Mutations in an antibody Fv against a PaaI family thioesterase

The target was a PaaI family thioesterase from Moraxellaceae: MEENRPNNRAAHINQLILEGIPASNASGFRVDQVDLPTVTCILPFHAKQIRPGNTISGPTMMMLADAAMYALILALDDTQRMSVTQDLHIHFLARPAAAQDLQAIVTLVKQGRRSVVMRVDIYSVASESEKKLVAFATGTYALVI

The starting Fv, numbered sequentially along each chain, was: VH: QVQLQQSGADLVRPGASVKLSCTASGFTLKYVIIHWVKQRPEQGLEWIGRIVPYQQRTKYAPKFQDKATLTADTSSNTAYLQLSSLTSEDTAVYYCGRSHILDSWGQGTTLTVSS VL: DIVMTQSQKLMSTSVGDRVSITCKASQILGKFVAWYQQKPGQSPKPLIYLTSLRDTGVPDRFTGSGSGTDFTLTINNVQSDDLADYFCLQYVLFARTFGAGTKLELK

Computed backbone of the complex, before any changes:
Amino acid sequence: MEENRPNNRAAHINQLILEGIPASNASGFRVDQVDLPTVTCILPFHAKQIRPGNTISGPTMMMLADAAMYALILALDDTQRMSVTQDLHIHFLARPAAAQDLQAIVTLVKQGRRSVVMRVDIYSVASESEKKLVAFATGTYALVI
Amino acid sequence: QVQLQQSGADLVRPGASVKLSCTASGFTLKYVIIHWVKQRPEQGLEWIGRIVPYQQRTKYAPKFQDKATLTADTSSNTAYLQLSSLTSEDTAVYYCGRSHILDSWGQGTTLTVSS
Amino acid sequence: DIVMTQSQKLMSTSVGDRVSITCKASQILGKFVAWYQQKPGQSPKPLIYLTSLRDTGVPDRFTGSGSGTDFTLTINNVQSDDLADYFCLQYVLFARTFGAGTKLELK
């Protein structure tokens, strides 16, 4: 397991996403750590994310899952900028608290020649030591040949 | 601790081929792009190419397209650079480097091509 | 192919000085520029990535800047330990193109 230089690898992916997906930049999405086969991502809380009932929306969590998967693809091969989501299946397990950041931990499940299967676990974060699993997803990215 | 250990210095004759090795420790080679770089004293650092080890996908600088072959053996955590049809122009130090900015470098392998 | 040109092959300086090493790209780049230090008999060591971010353990007297085609590594308060060769690198996609290097030496 690799334990050094997470800042330069995460920063590289964040710059690629910033340049390729302006909407992700507007959300504040960022990669925190690359420690393959996992990547840790953060989606900071924004007031615009709140749905009626003071919770963060399902579409927001779906966007986070997809962005996290894309981040893992770029961590494996940074020339895969044009790779695309083949499928995404998400389970909403609990309501994320308003005013808390979301953390996605994406894990490589299968790296094939043409596609990559991943799992994403989404947490609502109260503090560094206190977080709650609110969704998980599985998904597949199709690689550019 | 992340480390790339390269094979020792080699002396070869013109026209031969050589295979240089780069063994990773502290990380899993399968997940990480490996670059290869040539250095000659008066000509600086030249990028040879890179490999995505799991898929064995390679890209080469045009100058090295017909000179170099990159492979990786994920079971031994080792990347390889093969150089063919050696000439005096191939006398250099060869480095392997990890990831997008070569954030870890091997110690280098000195290759001498001499009659 | 992107060419990275370091027009200054050799620069002489004194301890305590401020030195700027330049690198010019043959086309407009994003932020994917890095700088390396290499001392005799050693492998290159990363200093700066994404034009201006310091690698872990690099003293803050090393700063990177630039945009478009022009990139600069600045060393403030030069120390004797900073005498080395300095290379820029572009890493926009899969290719890596290094500048030819600038040697920093004492007057």

All structures and binding changes were predicted by a computational model, and none was measured.

Variant 1. The binder with VH H100F was predicted to bind the target more avidly than the starting Fv. In CDR-H3, the histidine had hydrogen-bonded to the backbone of target N8 and rested against N8, R9 and H12. Phenylalanine gave up N8, kept R9 and H12, and reached target A75 and D78. A nonpolar ring spanning these residues was apparently worth more than the hydrogen bond. This variant became the current lead.

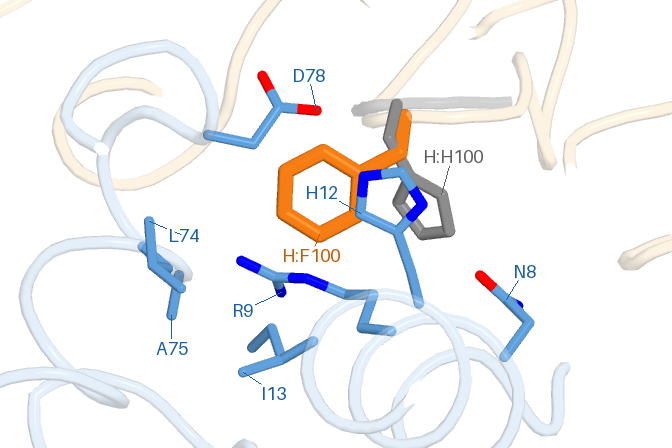
VH H100F near target N8, R9, H12, A75 and D78, with the old side chain gray, the new one orange and target residues blue. Dashes in these pictures mark polar contacts in a single prediction; only those that persist from model to model count as bonds in the text.

Variant 2. In silico, VL F94Y did not appreciably alter affinity. The CDR-L3 phenylalanine had only grazed target T79, whereas tyrosine lay against it. Closer contact with this loop residue brought no evident benefit, and the current lead was kept.

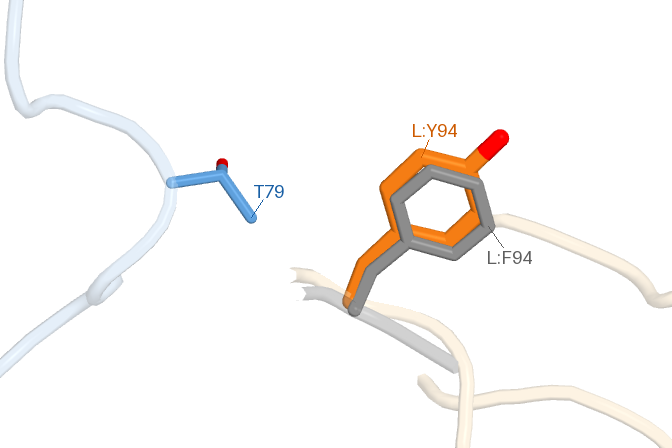
VL F94Y beside target T79.

Variant 3. The VL L50P mutation severely compromised predicted affinity and was discarded. The CDR-L2 leucine had covered A11 and Q15 on a target helix. Proline could not be placed reliably, so its contacts were uncertain. Its constrained ring may have distorted the loop while removing the leucine's packing.

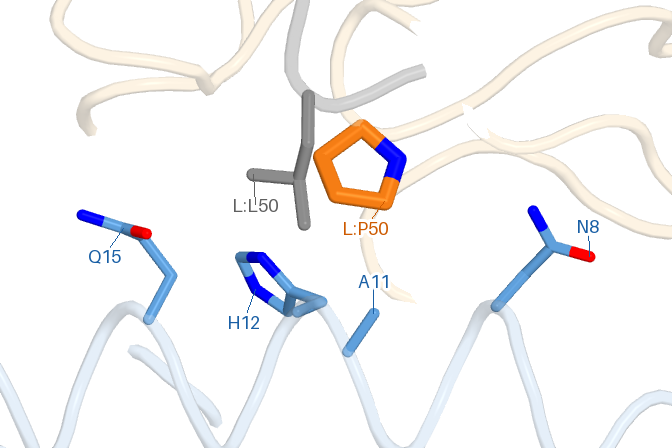
VL L50P with target N8, A11, H12 and Q15.

Variant 4. The binder with VL Y49L was expected to bind far less avidly than the current lead and was set aside. Both side chains touched target N8 from this framework position. Elsewhere, VH R57 traded its hydrogen bond to the target R113 backbone for a salt bridge with target D77, and VL D55 replaced VH D103 as a hydrogen-bond partner of N8. These exchanges did not readily explain so large a loss, though the tyrosine may have helped organize the surface around N8.

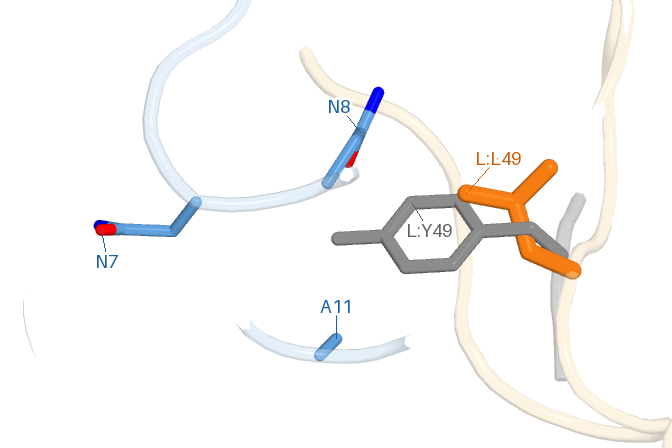
VL Y49L with target N7, N8 and A11.

Variant 5. In silico, VH Y54I raised affinity. The CDR-H2 tyrosine had leaned on Q111, in a target strand, and hydrogen-bonded to its backbone. Isoleucine kept only the packing. VH Y31 also lost contact with target L108, and VH Q55 lost its hydrogen bond to the target G112 backbone. The contacts thus left the gain unexplained, although a compact hydrophobic side chain may have fitted more easily. This variant, which retained VH H100F, became the current lead.

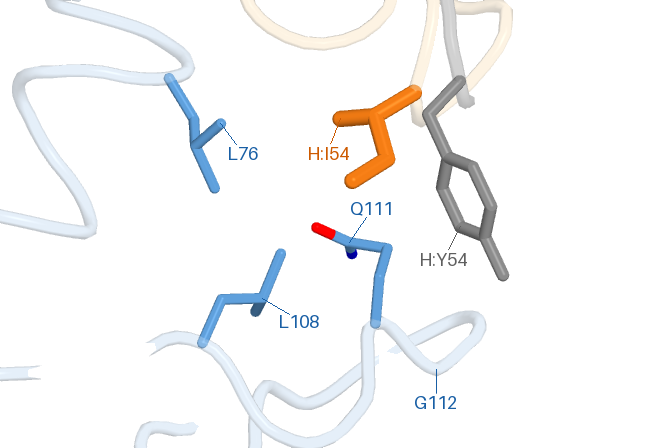
VH Y54I among target L76, L108, Q111 and G112.

Variant 6. The VH V32Y mutation left predicted affinity about the same. The CDR-H1 valine had scarcely reached target R9, while tyrosine both packed against it and formed a hydrogen bond. The new bond may only have repaid the cost of displacing water. The mutation was not retained.

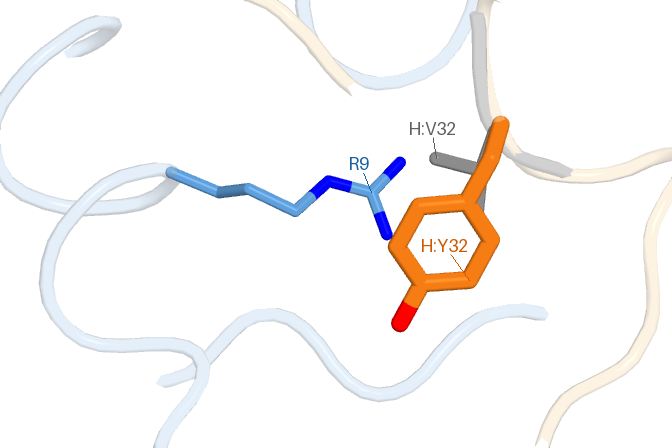
VH V32Y beside target R9.

Variant 7. The binder with VH Q55N was predicted to bind about as avidly as the current lead, which stayed in place. The shorter amide in CDR-H2 still met target Q111, and VH I54 gained contact with target L76. Either amide length seemed acceptable.

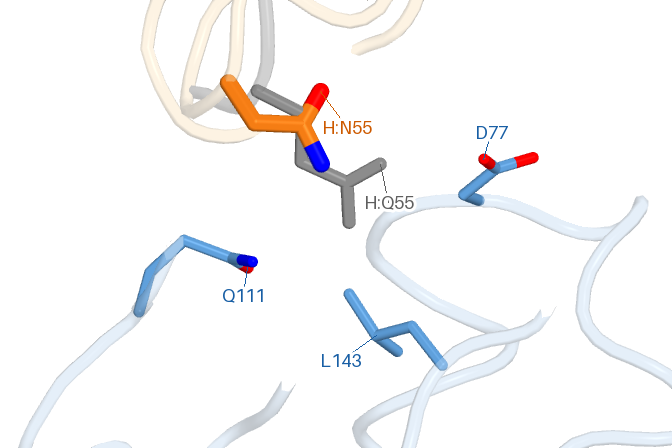
VH Q55N with target D77, Q111 and L143.

Variant 8. In silico, VH F100L lowered affinity. Leucine preserved the phenylalanine's contacts with target H12 and D78 but lost R9 and A75. New packing against target H12 by VH I101, VL Y49 and VL L50 did not compensate. Taken with the earlier histidine, this suggested that the site favored a side chain both broad and nonpolar. Phenylalanine was kept.

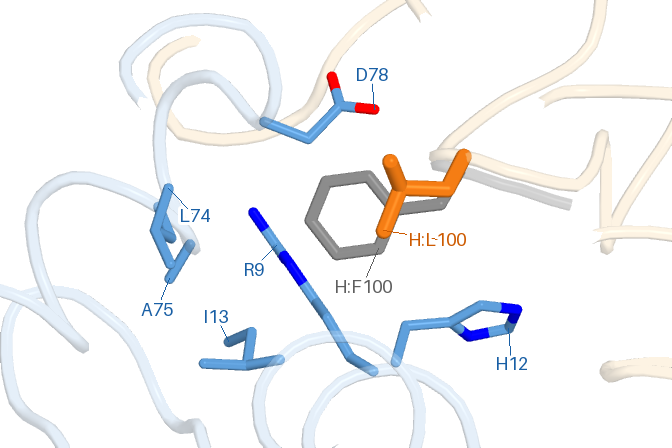
VH F100L among target R9, H12, A75 and D78.

Variant 9. The VL F94L mutation spared predicted affinity but was not adopted. Like tyrosine before it, leucine made fuller contact with target T79 than phenylalanine had. VH R57 meanwhile lost its hydrogen bond to the target R113 backbone. With three side chains faring alike, VL position 94 appeared permissive.

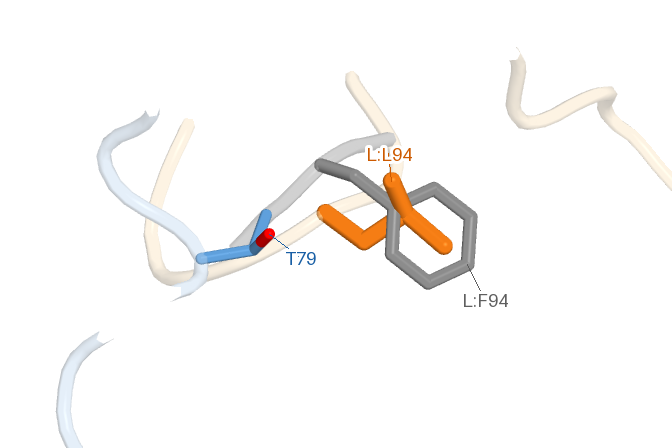
VL F94L beside target T79.

Variant 10. The binder with VL Y91H was expected to bind about as avidly as the current lead. In CDR-L3, the tyrosine's packing against target H12 gave way to a hydrogen bond with the same residue, and VH F100 gained contact with target I13. The exchange seemed roughly even, and tyrosine stayed.

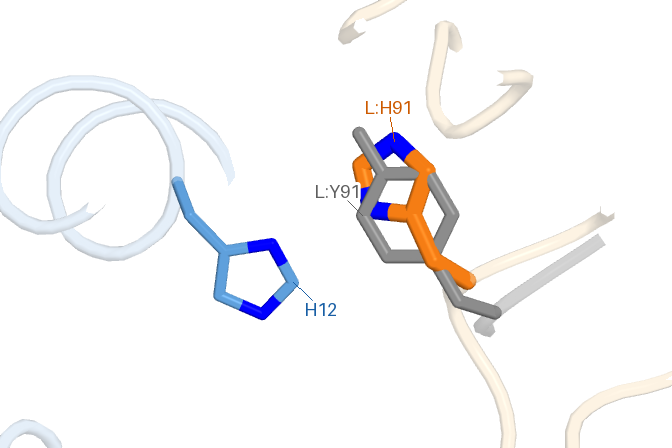
VL Y91H beside target H12.

Variant 11. In silico, VL R54I made little difference to affinity. Neither side chain at this CDR-L2 position engaged the target consistently, which probably explained why the charge was dispensable. The current lead was unchanged.

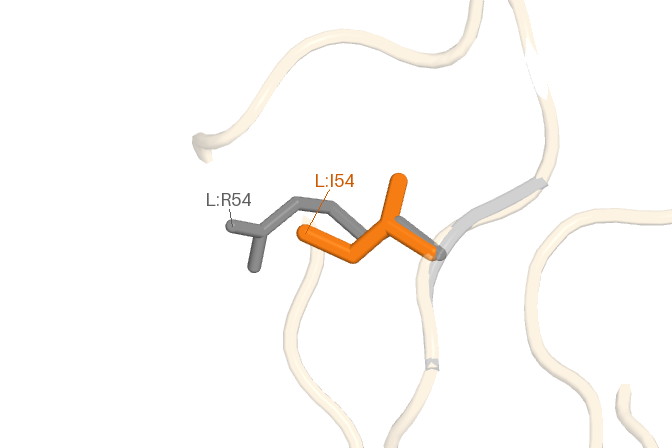
VL R54I, with no target residue close enough to be drawn.

Variant 12. The VH D103N mutation compromised predicted affinity and was dropped. The CDR-H3 aspartate had lain against target R5 and N8 and hydrogen-bonded to N8. Asparagine merely brushed N8, and VH R98 now sat near the similarly charged target R9. Because the two side chains are nearly equal in size, the loss pointed to charge: the carboxylate may have offset the neighboring arginines.

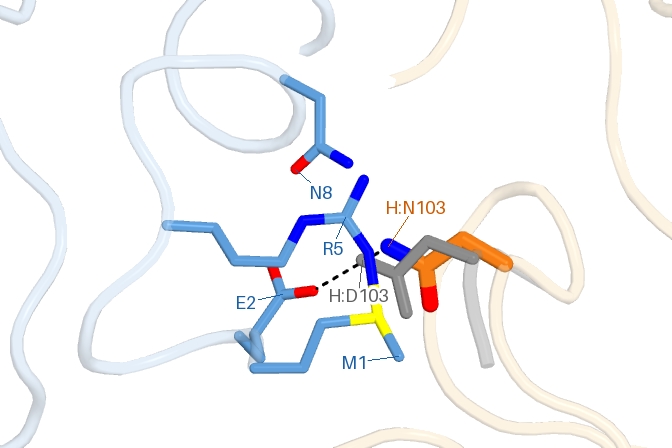
VH D103N with target M1, E2, R5 and N8.

Variant 13. The binder with VH R50G was predicted to bind less avidly than the current lead. The CDR-H2 arginine had formed a salt bridge with D77 in a target loop, whereas glycine made no lasting contact. VH R57 took over D77 while losing its bond to the target R113 backbone, and VL F94 settled against target T79. These substitutes apparently fell short, and the arginine was retained.

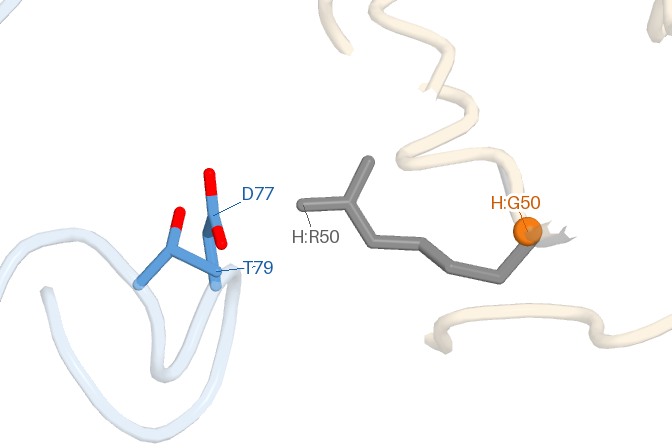
VH R50G with target D77 and T79.

Variant 14. In silico, VL L53A left affinity essentially unaltered. The CDR-L2 leucine had only skimmed target A11, so little was presumably lost when alanine made no persistent contact. The current lead stood.

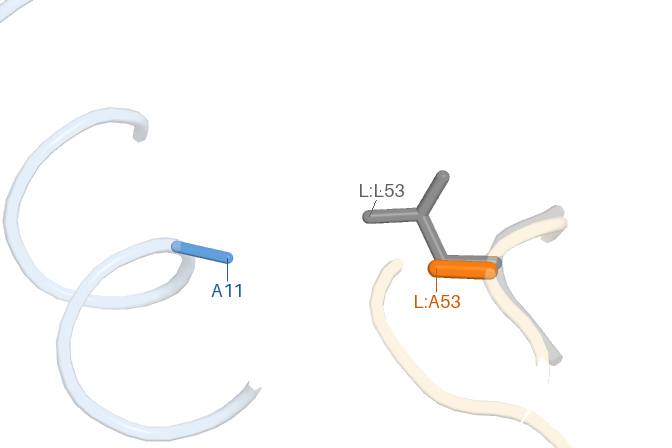
VL L53A beside target A11.

Variant 15. The VL T56D mutation spared predicted affinity. Threonine in CDR-L2 had no regular partner on the target, and aspartate made only glancing contact with target N4. The added charge was probably too peripheral to matter, and it was not carried forward.

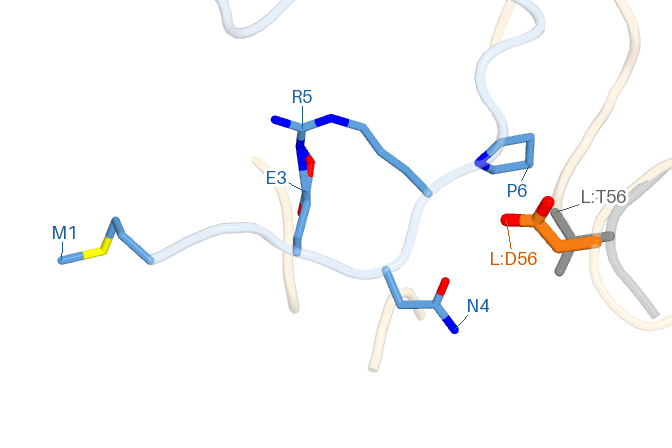
VL T56D near target E3, N4, R5 and P6.

Variant 16. The binder with VL F32Y was expected to bind about as avidly as the current lead. Both rings in CDR-L1 lay across target H12, Q15, L16 and E19, and the tyrosine added a hydrogen bond to E19. The shared packing seemed to matter more than the hydroxyl, and phenylalanine remained.

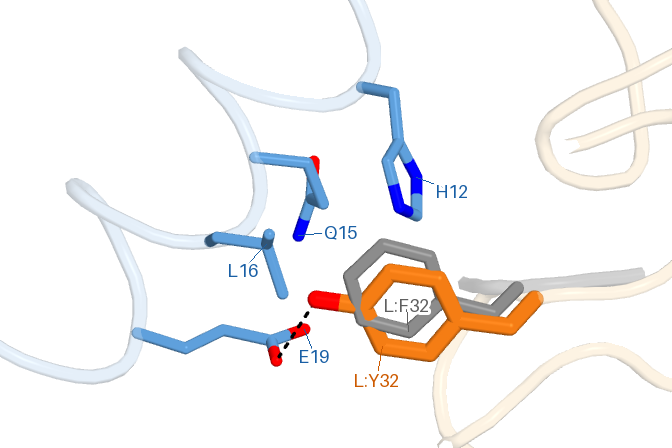
VL F32Y with target H12, Q15, L16 and E19.

The best design was variant 5, carrying VH H100F/Y54I. Its interface was modelled with confidence, and its predicted binding was far better than that of the starting Fv. Its sequence was: VH: QVQLQQSGADLVRPGASVKLSCTASGFTLKYVIIHWVKQRPEQGLEWIGRIVPIQQRTKYAPKFQDKATLTADTSSNTAYLQLSSLTSEDTAVYYCGRSFILDSWGQGTTLTVSS VL: DIVMTQSQKLMSTSVGDRVSITCKASQILGKFVAWYQQKPGQSPKPLIYLTSLRDTGVPDRFTGSGSGTDFTLTINNVQSDDLADYFCLQYVLFARTFGAGTKLELK

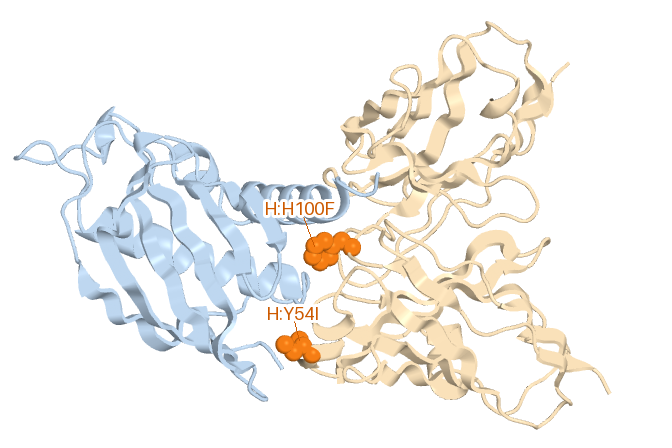
The final complex, with the target pale blue, the binder pale orange and the VH H100F/Y54I side chains as orange spheres.

The predictions favored a binder that covered the target's helical surface from N8 to E19 with aromatic and hydrophobic side chains. At VH 100, phenylalanine linked this helix to target A75 and D78 and outperformed both histidine and leucine. VL Y49 and VL L50 suffered most from the replacements tried, while VL 32 accepted either phenylalanine or tyrosine. Beside target Q111, isoleucine was preferred to tyrosine at VH 54.

The predictions also favored complementary charge, with aspartate at VH 103 near target R5 and N8, and arginine at VH 50 opposite target D77. They argued against removing either charge, placing proline at VL 50, or exchanging the rings at VL 49 and VH 100 for leucine. New hydrogen bonds from VH 32, VL 32 and VL 91, and changes at the margins at VL 53, 54, 56 and 94, brought no clear predicted gain.